The binder covers a largely helical surface of an Asp23/Gls24 family envelope stress response protein from Streptomycetaceae. One helix offers mostly small or nonpolar side chains, a second carries glutamates and an arginine, and neighbouring strands and loops complete the site.

Target sequence: MRQPAQRASSREMSVLARTTAGGAALAVPGVVDLQPGLLDAVAQVSGGLLPGRVPGVTTRVLDGVLHVDVQFRAAADHRVLDVARAVRTAVTAEVRERTGHQRVVVHVLVTDAGV

Starting nanobody: QVQLQESGGGLVQPGSSLRLSCAASGFTFSDYVMHWVRQAPGKGPEWVSLITMSGRYANYATSVKGRFSISRDNPSKTLYLQMNSLRPEDSAVYYCARQPPNSYGSDNPLNALDYRGQGTQVTVSS

Predicted starting complex, target first:
């Protein structure tokens, strides 16, 4: 497991976590695209795209745990539960490696194809 | 000045293997999801494969799954495509391409890519 050689700011670490999570989710067979949630829509209206924003991905740190929320559209020819499980696994592994956070919890929300 | 330079193409017989390389410079290679895209004469571009920043996870177009393998070496800033069991329909110019994180929401991976190289020709013919 990678230990950061030096501490990044909270903002830099959040950007790294979001970009890493999005890339990992996108690489899972059965993920069509990442889907912005209500929170992403509000941020977009309030000031346009913020630097480091990844559609459908949010992060927060609570009690030393990095929580990663990923919302994505699943392909119709894949079993949603299998895709969701694979996304949680890939995102957990990639985010731990890139950020050095040991305690990572990934939350997935799957939307129907065509939404 | 982002640069991507593909190499390793050639003329081969069906059933052969080739390994393509893509040398990257001008950006932090390890911060990007990378792709291979191909374009046959008279056809539109076709997505082939992608790989995560760490290289641990990869995905493939149905037409190449099981025959092609994408990989990367972040210290040398190089992306690879191992192509096995080549078929005439694999003949195309192959491009490596970079995907910025703000484009992960695109349902068309070809529209999500911001840079590609000049390509390397692969021709599979008897």
């Amino acid at each position: 497991m990678r230990q950061p050689a030096q501490r990044a700011s909270s903002r830099e670490m959040s950007v790294l976590a979001r970009t890493t999570a999005g890339g990992a989710a996108l690489a899972v067979p059965g993920v069509v695209d990442l889907q912005p949630g209500l929170l992403d829509a509000v941020a977009q209206v309030s000031g346009g795209l913020l630097p480091g924003r990844v559609p459908g991905v949010t992060t927060r740190v609570l009690d030393g745990v990095l929580h990663v929320d990923v919302q994505f559209r699943a392909a119709a020819d894949h079993r949603v539960l299998d895709v969701a499980r694979a996304v949680r696994t890939a995102v957990t592994a990639e985010v731990r490696e890139r950020t050095g956070h040991q305690r990572v919890v990934v939350h997935v929300l799957v939307t129907d194809a065509g939404v | 000045q982002v640069q991507l330079q593909e190499s390793g193409g050639g003329l081969v017989q069906p059933g052969s293997s080739l390994r393509l390389s893509c040398a990257a410079s001008g950006f932090t290679f390890s911060d990007y999801v990378m792709h291979w895209v191909r374009q046959a004469p008279g056809k539109g571009p076709e997505w082939v494969s992608l790989i995560t920043m760490s290289g641990r996870y990869a995905n493939y177009a149905t037409s190449v799954k099981g025959r092609f393998s994408i990989s990367r070496d972040n210290p040398s800033k190089t992306l690879y495509l191992q192509m096995n069991s080549l078929r005439p329909e694999d003949s195309a110019v192959y491009y490596c391409a970079r995907q910025p994180p703000n484009s992960y929401g695109s349902d068309n991976p070809l529209n999500a890519l911001d840079y590609r190289g000049q390509g390397t020709q692969v021709t599979v013919s008897s």

Numbering is sequential along each chain and follows no antibody scheme. All structures and binding outcomes here come from computation, and none is measured. Each step mutates the parent, the best design up to that point.

## Step 1: Y104D

All told, the Y104D variant is predicted to bind far more weakly. In CDR3, Tyr104 lies against the target's Gly22, Gly23, Leu26, Leu34 and Val54, and hydrogen-bonds to the backbones of Thr19 and Leu34. The variant cannot be placed reliably, but a short, charged aspartate probably suits this nonpolar patch poorly. The starting design remains the parent.

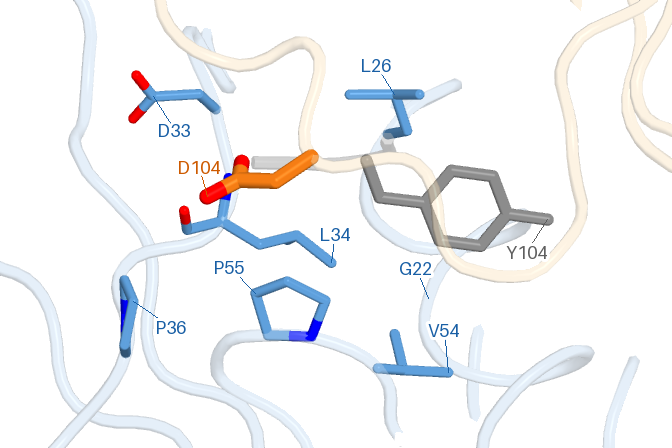
Y104D overlaid on the parent's pose, with the old side chain gray, the new one orange, and target residues including Leu26, Leu34 and Val54 blue. In every panel, a dashed line is a polar contact in that particular model; only those that persist from model to model count as bonds in the text.

## Step 2: T52S+R56L+P101T

For T52S+R56L+P101T, the model gives improved binding. In CDR2, Thr52 only grazes the target, whereas Ser52 hydrogen-bonds to its Glu94. Leu56 gives up the arginine's salt bridges to target Glu94 and Glu97 and its bond to the Ala93 backbone. Thr101, like the proline, rests on target Thr19. The new serine bond may outweigh the losses, though no mutation is isolated. This variant becomes the parent.

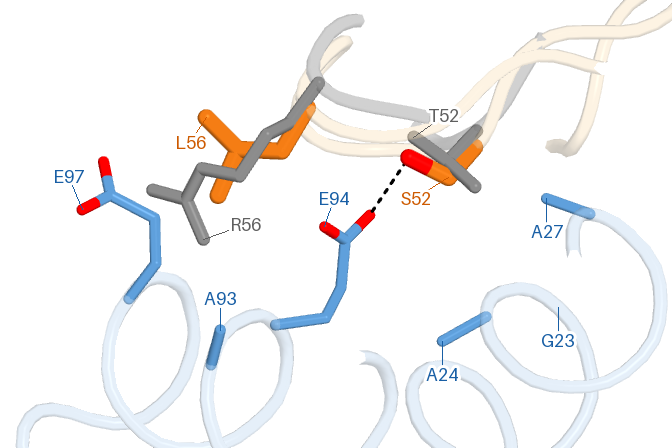
R56L and T52S beside target Ala27, Ala93, Glu94 and Glu97.

## Step 3: Y104W

With Y104W, predicted binding suffers greatly. Tryptophan keeps the backbone pairing with target Leu34 and reaches Pro55, but loses the Gly23 contact and the hydrogen bond to Thr19. The larger ring, which lacks a hydroxyl, apparently cannot reproduce tyrosine's fit against the helix. Tyr104 stays.

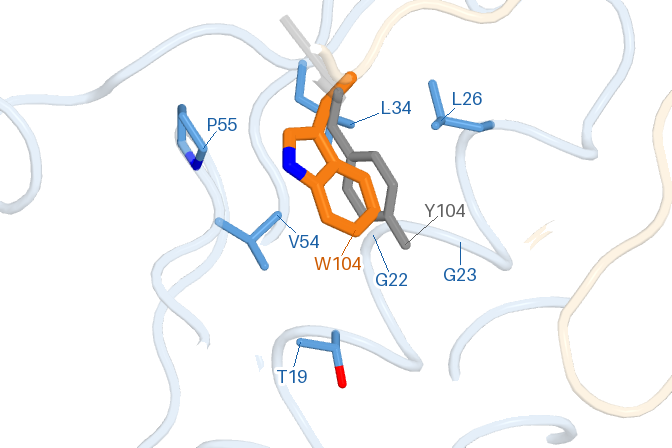
Y104W among target Thr19, Gly23, Leu34 and Pro55.

## Step 4: T101P

Overall, the T101P variant is expected to bind more strongly. Both residues lie on target Thr19, but with proline restored, the binder's Tyr104 also packs there, while its Leu50 loses contact with target Leu26. Proline's restricted backbone may help to shape CDR3. The new parent differs from the start only by T52S+R56L.

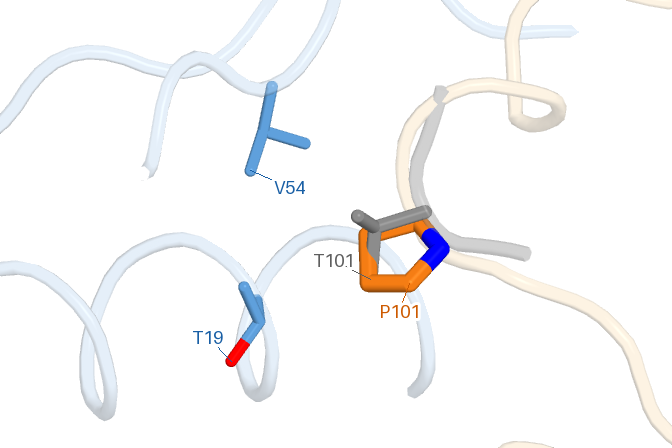
T101P with target Thr19 and Val54.

## Step 5: Y104L+G105Q

The model reports severely impaired binding for Y104L+G105Q. Leu104 touches only target Pro55, surrendering the tyrosine's broad packing and hydrogen bonds. Gln105, replacing a glycine that makes little contact, reaches target Leu26 and bonds to the Val32 backbone. These additions seem insufficient to replace the ring, although the glutamine may carry its own cost. Neither is kept.

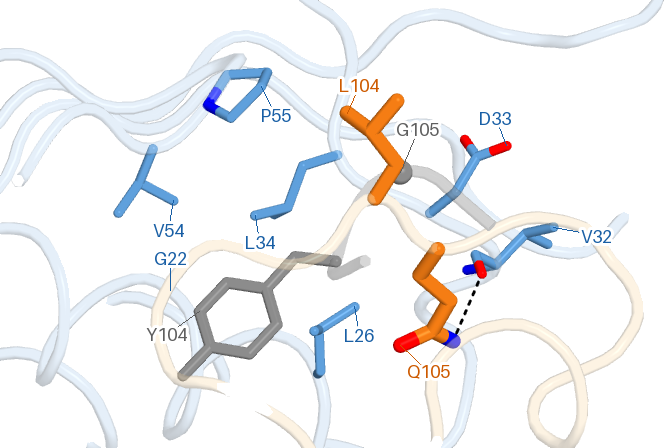
Y104L+G105Q near target Leu26, Val32, Leu34 and Pro55.

## Step 6: S54H+N59L

In the case of S54H+N59L, computed binding falls sharply. The parent's Ser54 hydrogen-bonds to target Glu94 through both backbone and side chain, and its Asn59 sits against target Pro29. No dependable pose emerges for the variant. Histidine may crowd the glutamate, but either mutation could be responsible, and the parent stands.

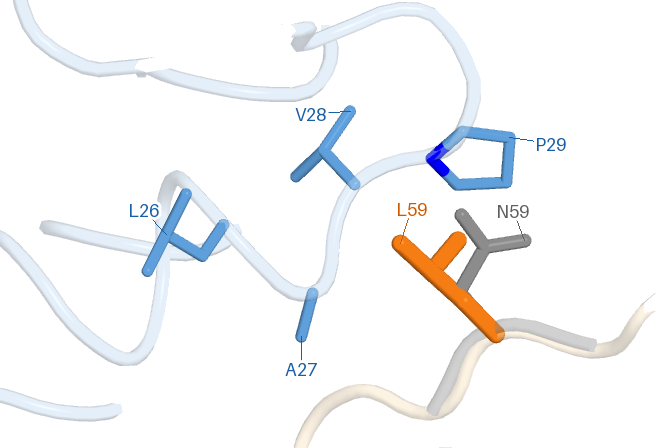
N59L superimposed on the parent's pose, near target Ala27, Val28 and Pro29.

## Step 7: M53R+L56R

Taken together, M53R+L56R is predicted to weaken binding greatly. Met53 nestles among the target's Thr19, Thr20 and Arg98, while the binder's Leu56 is peripheral. The variant's placement is uncertain. Since the starting design accommodates Arg56, suspicion falls on Arg53, which would bring positive charge close to target Arg98. Both mutations are dropped.

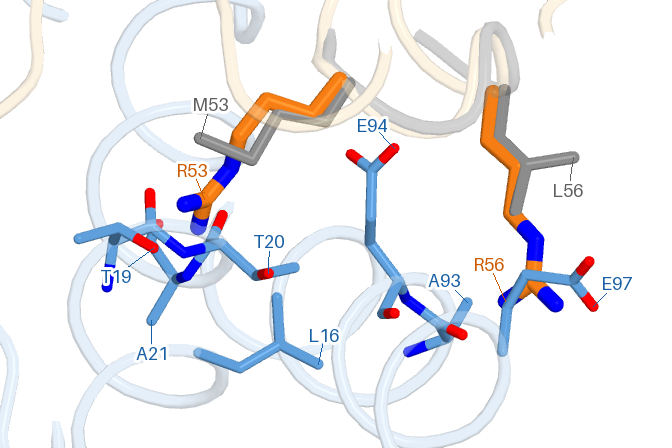
M53R+L56R laid onto the parent's pose, with target Thr19, Thr20, Glu94 and Glu97.

## Step 8: M53R+S54T+Y104D

Modelling M53R+S54T+Y104D yields much poorer binding. The mutations alter Met53 and Ser54, which both bond to target Glu94, and remove the CDR3 ring that covers target Leu26 and Leu34. No trustworthy complex results. Y104D is damaging alone in step 1, so little can be learned here about Thr54. The parent is unchanged.

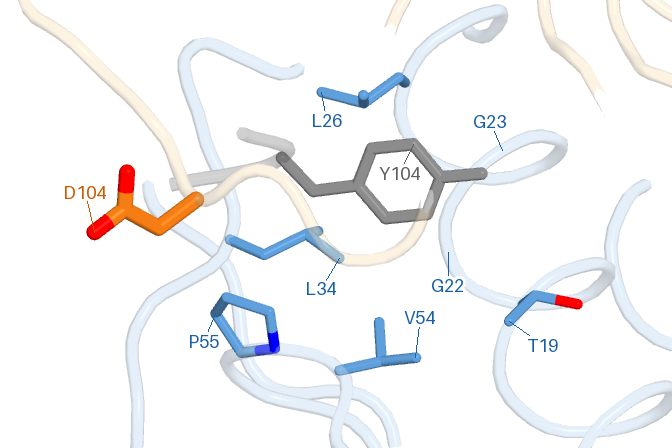
Y104D overlaid on the parent's pose, among target Thr19, Leu26, Leu34 and Val54.

## Step 9: Y57K+Y104R

As for Y57K+Y104R, predicted binding is essentially unaffected. Tyr57 lies on target Ala90 and Ala93, whereas Lys57 meets Ala27 and Val28. Arg104 leaves the helix but preserves the backbone pairing with target Leu34, adds a hydrogen bond to that backbone, and lies along Pro36 and Pro55. Its long side chain may supply an alternative to tyrosine's contacts, or the lysine may offset a loss. The parent keeps both tyrosines.

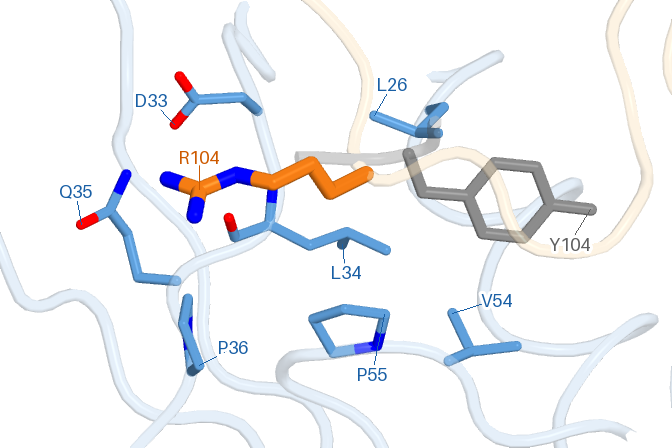
Y104R beside target Leu34, Pro36 and Pro55.

## Step 10: N59Y

All told, the N59Y variant binds far more weakly in the model. Tyrosine extends the asparagine's contact with target Pro29 to Ala27 and Val28. Elsewhere, however, the binder's Met53 loses its bond to target Glu94, and its Tyr104 loses the bond to target Thr19. The added bulk may shift the nanobody away from these interactions. Asn59 is retained.

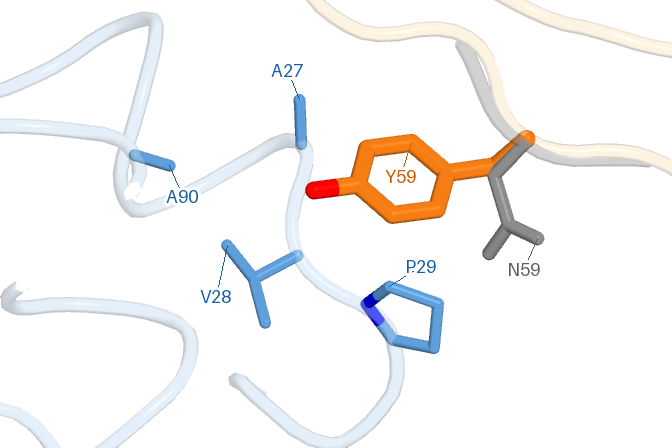
N59Y near target Ala27, Val28 and Pro29, with the parent laid onto the variant's pose.

## Step 11: D31E+Y57V+Q99W

The computed result for D31E+Y57V+Q99W is greatly impaired binding. In the parent, Asp31 forms a salt bridge with target Arg98, Tyr57 covers target Ala90 and Ala93, and Gln99 just brushes target Leu26. Glutamate lengthens the acid, valine has less reach, and tryptophan adds bulk, but without a reliable pose the cause is unresolved. None is carried forward.

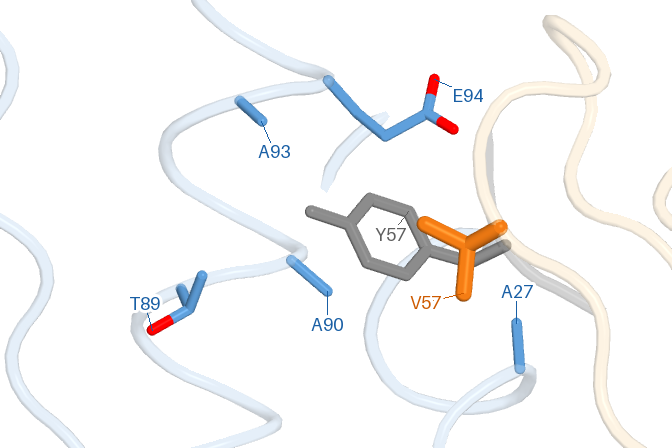
Y57V with target Ala27, Ala90, Ala93 and Glu94.

## Step 12: L50T+G105R

With L50T+G105R, modelled binding suffers badly. Thr50 touches target Leu26 as well as Ala27, while Arg105 merely skims target Asp33. CDR2 rearranges: its Ala58 gains a backbone bond with target Ala27, but its Met53 loses the bond to target Glu94. The new contacts apparently fail to compensate, and the two mutations cannot be separated. The parent stands.

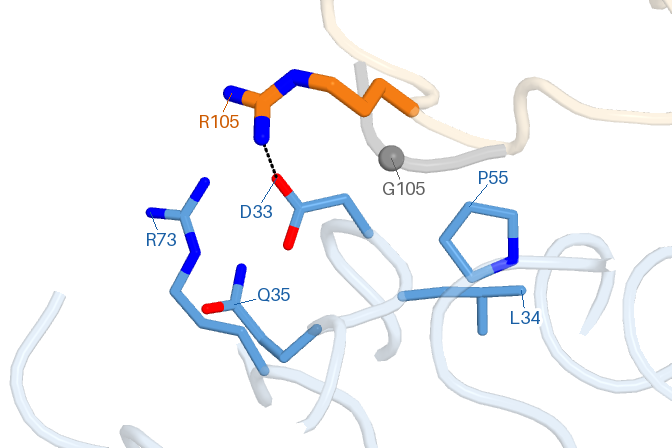
G105R near target Asp33, Leu34 and Arg73.

## Step 13: N59L

On its own, N59L gives a variant expected to bind far more weakly. Asn59 rests on target Pro29, and the leucine variant has no convincing placement. This mutation could therefore suffice to explain step 6. With tyrosine also disfavored, the position seems to prefer a compact polar residue, though the contacts do not show why. Asn59 stays.

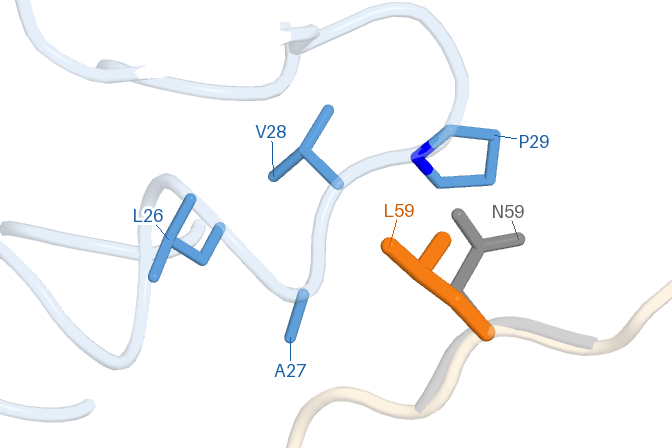
N59L laid onto the parent's pose, beside target Leu26 through Pro29.

## Step 14: L50I+D107G

For L50I+D107G, the model returns improved binding. Ile50 keeps the leucine's contact with target Ala27 and adds Leu26. Asp107 forms a salt bridge with target Arg73 but also sits near the like charge of target Asp33. Gly107 loses both interactions and hydrogen-bonds to Asp33 through its backbone. Relief of repulsion and fuller nonpolar packing may each contribute. The pair enters the parent.

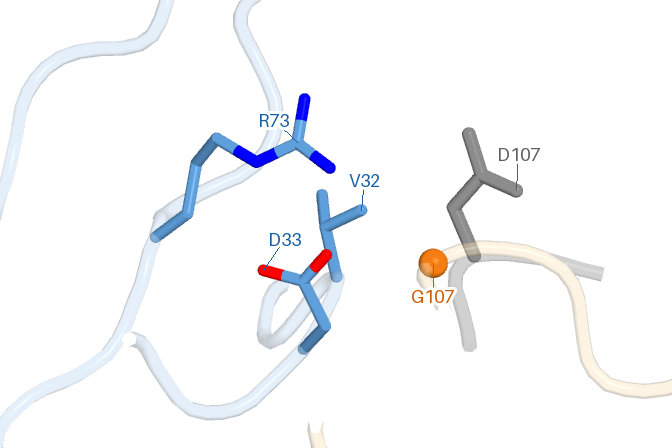
D107G with target Val32, Asp33 and Arg73.

## Step 15: S52N

On the matter of S52N, predicted binding is about the same. Asparagine preserves the hydrogen bond to target Glu94 and adds contact with Ala24. Meanwhile the binder's Met53 parts from target Arg98, and its Ser54 loses some of its hold on Glu94. Gains and losses plausibly cancel, and Ser52 remains.

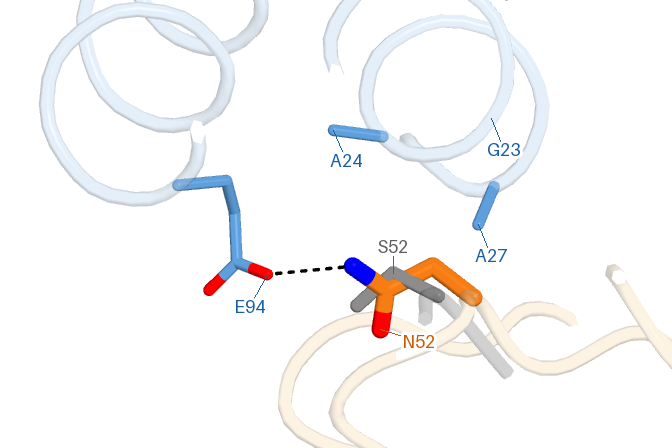
S52N among target Gly23, Ala24, Ala27 and Glu94.

## Step 16: G105S

Overall, the G105S variant is computed to bind far more weakly. Neither residue makes much direct contact, yet with serine the binder's Met53 no longer touches target Thr19, and its Tyr104 loses the hydrogen bond there. Glycine may permit a loop shape that side chains disturb, consistent with the losses in variants carrying Gln105 or Arg105. Gly105 is kept.

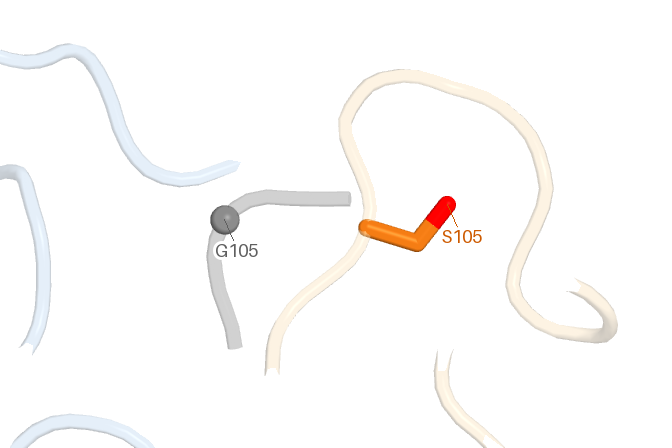
G105S with the parent laid onto the variant's pose and no target residue near enough to draw.

## What the target favors

The best design is that of step 14. It carries L50I+T52S+R56L+D107G and is predicted to bind far better than the start.

Final sequence: QVQLQESGGGLVQPGSSLRLSCAASGFTFSDYVMHWVRQAPGKGPEWVSIISMSGLYANYATSVKGRFSISRDNPSKTLYLQMNSLRPEDSAVYYCARQPPNSYGSGNPLNALDYRGQGTQVTVSS

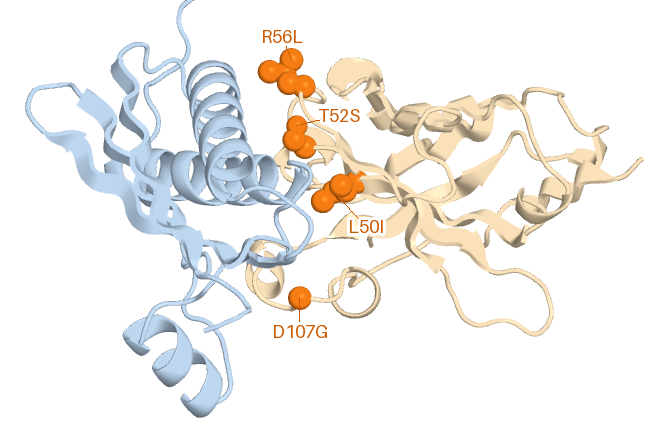
The final complex, with the target pale blue, the binder pale orange, and side chains that differ from the start as orange spheres.

The predictions favor a binder that engages both the nonpolar patch and the charged helix. In CDR3, Tyr104 spans the target from Thr19 to Leu34, supported by proline at 101 and glycine at 105. In CDR2, nonpolar Met53 lies between the helices, small polar residues at 52 and 54 hydrogen-bond to target Glu94, Tyr57 covers target Ala90 and Ala93, and compact Asn59 meets target Pro29. In CDR1, acidic Asp31 and the Ser30 backbone hold target Arg98. Isoleucine at 50 and glycine at 107 are favored as a pair, adding packing and removing an acid from beside target Asp33.

The predictions disfavor aspartate or tryptophan at binder position 104, the side chains tried at 105, leucine or tyrosine at 59, and probably arginine at 53. Arginine at 104 is tolerated, but is seen only alongside Lys57. Added local contacts appear to be of little value when they come at the expense of established hydrogen bonds elsewhere.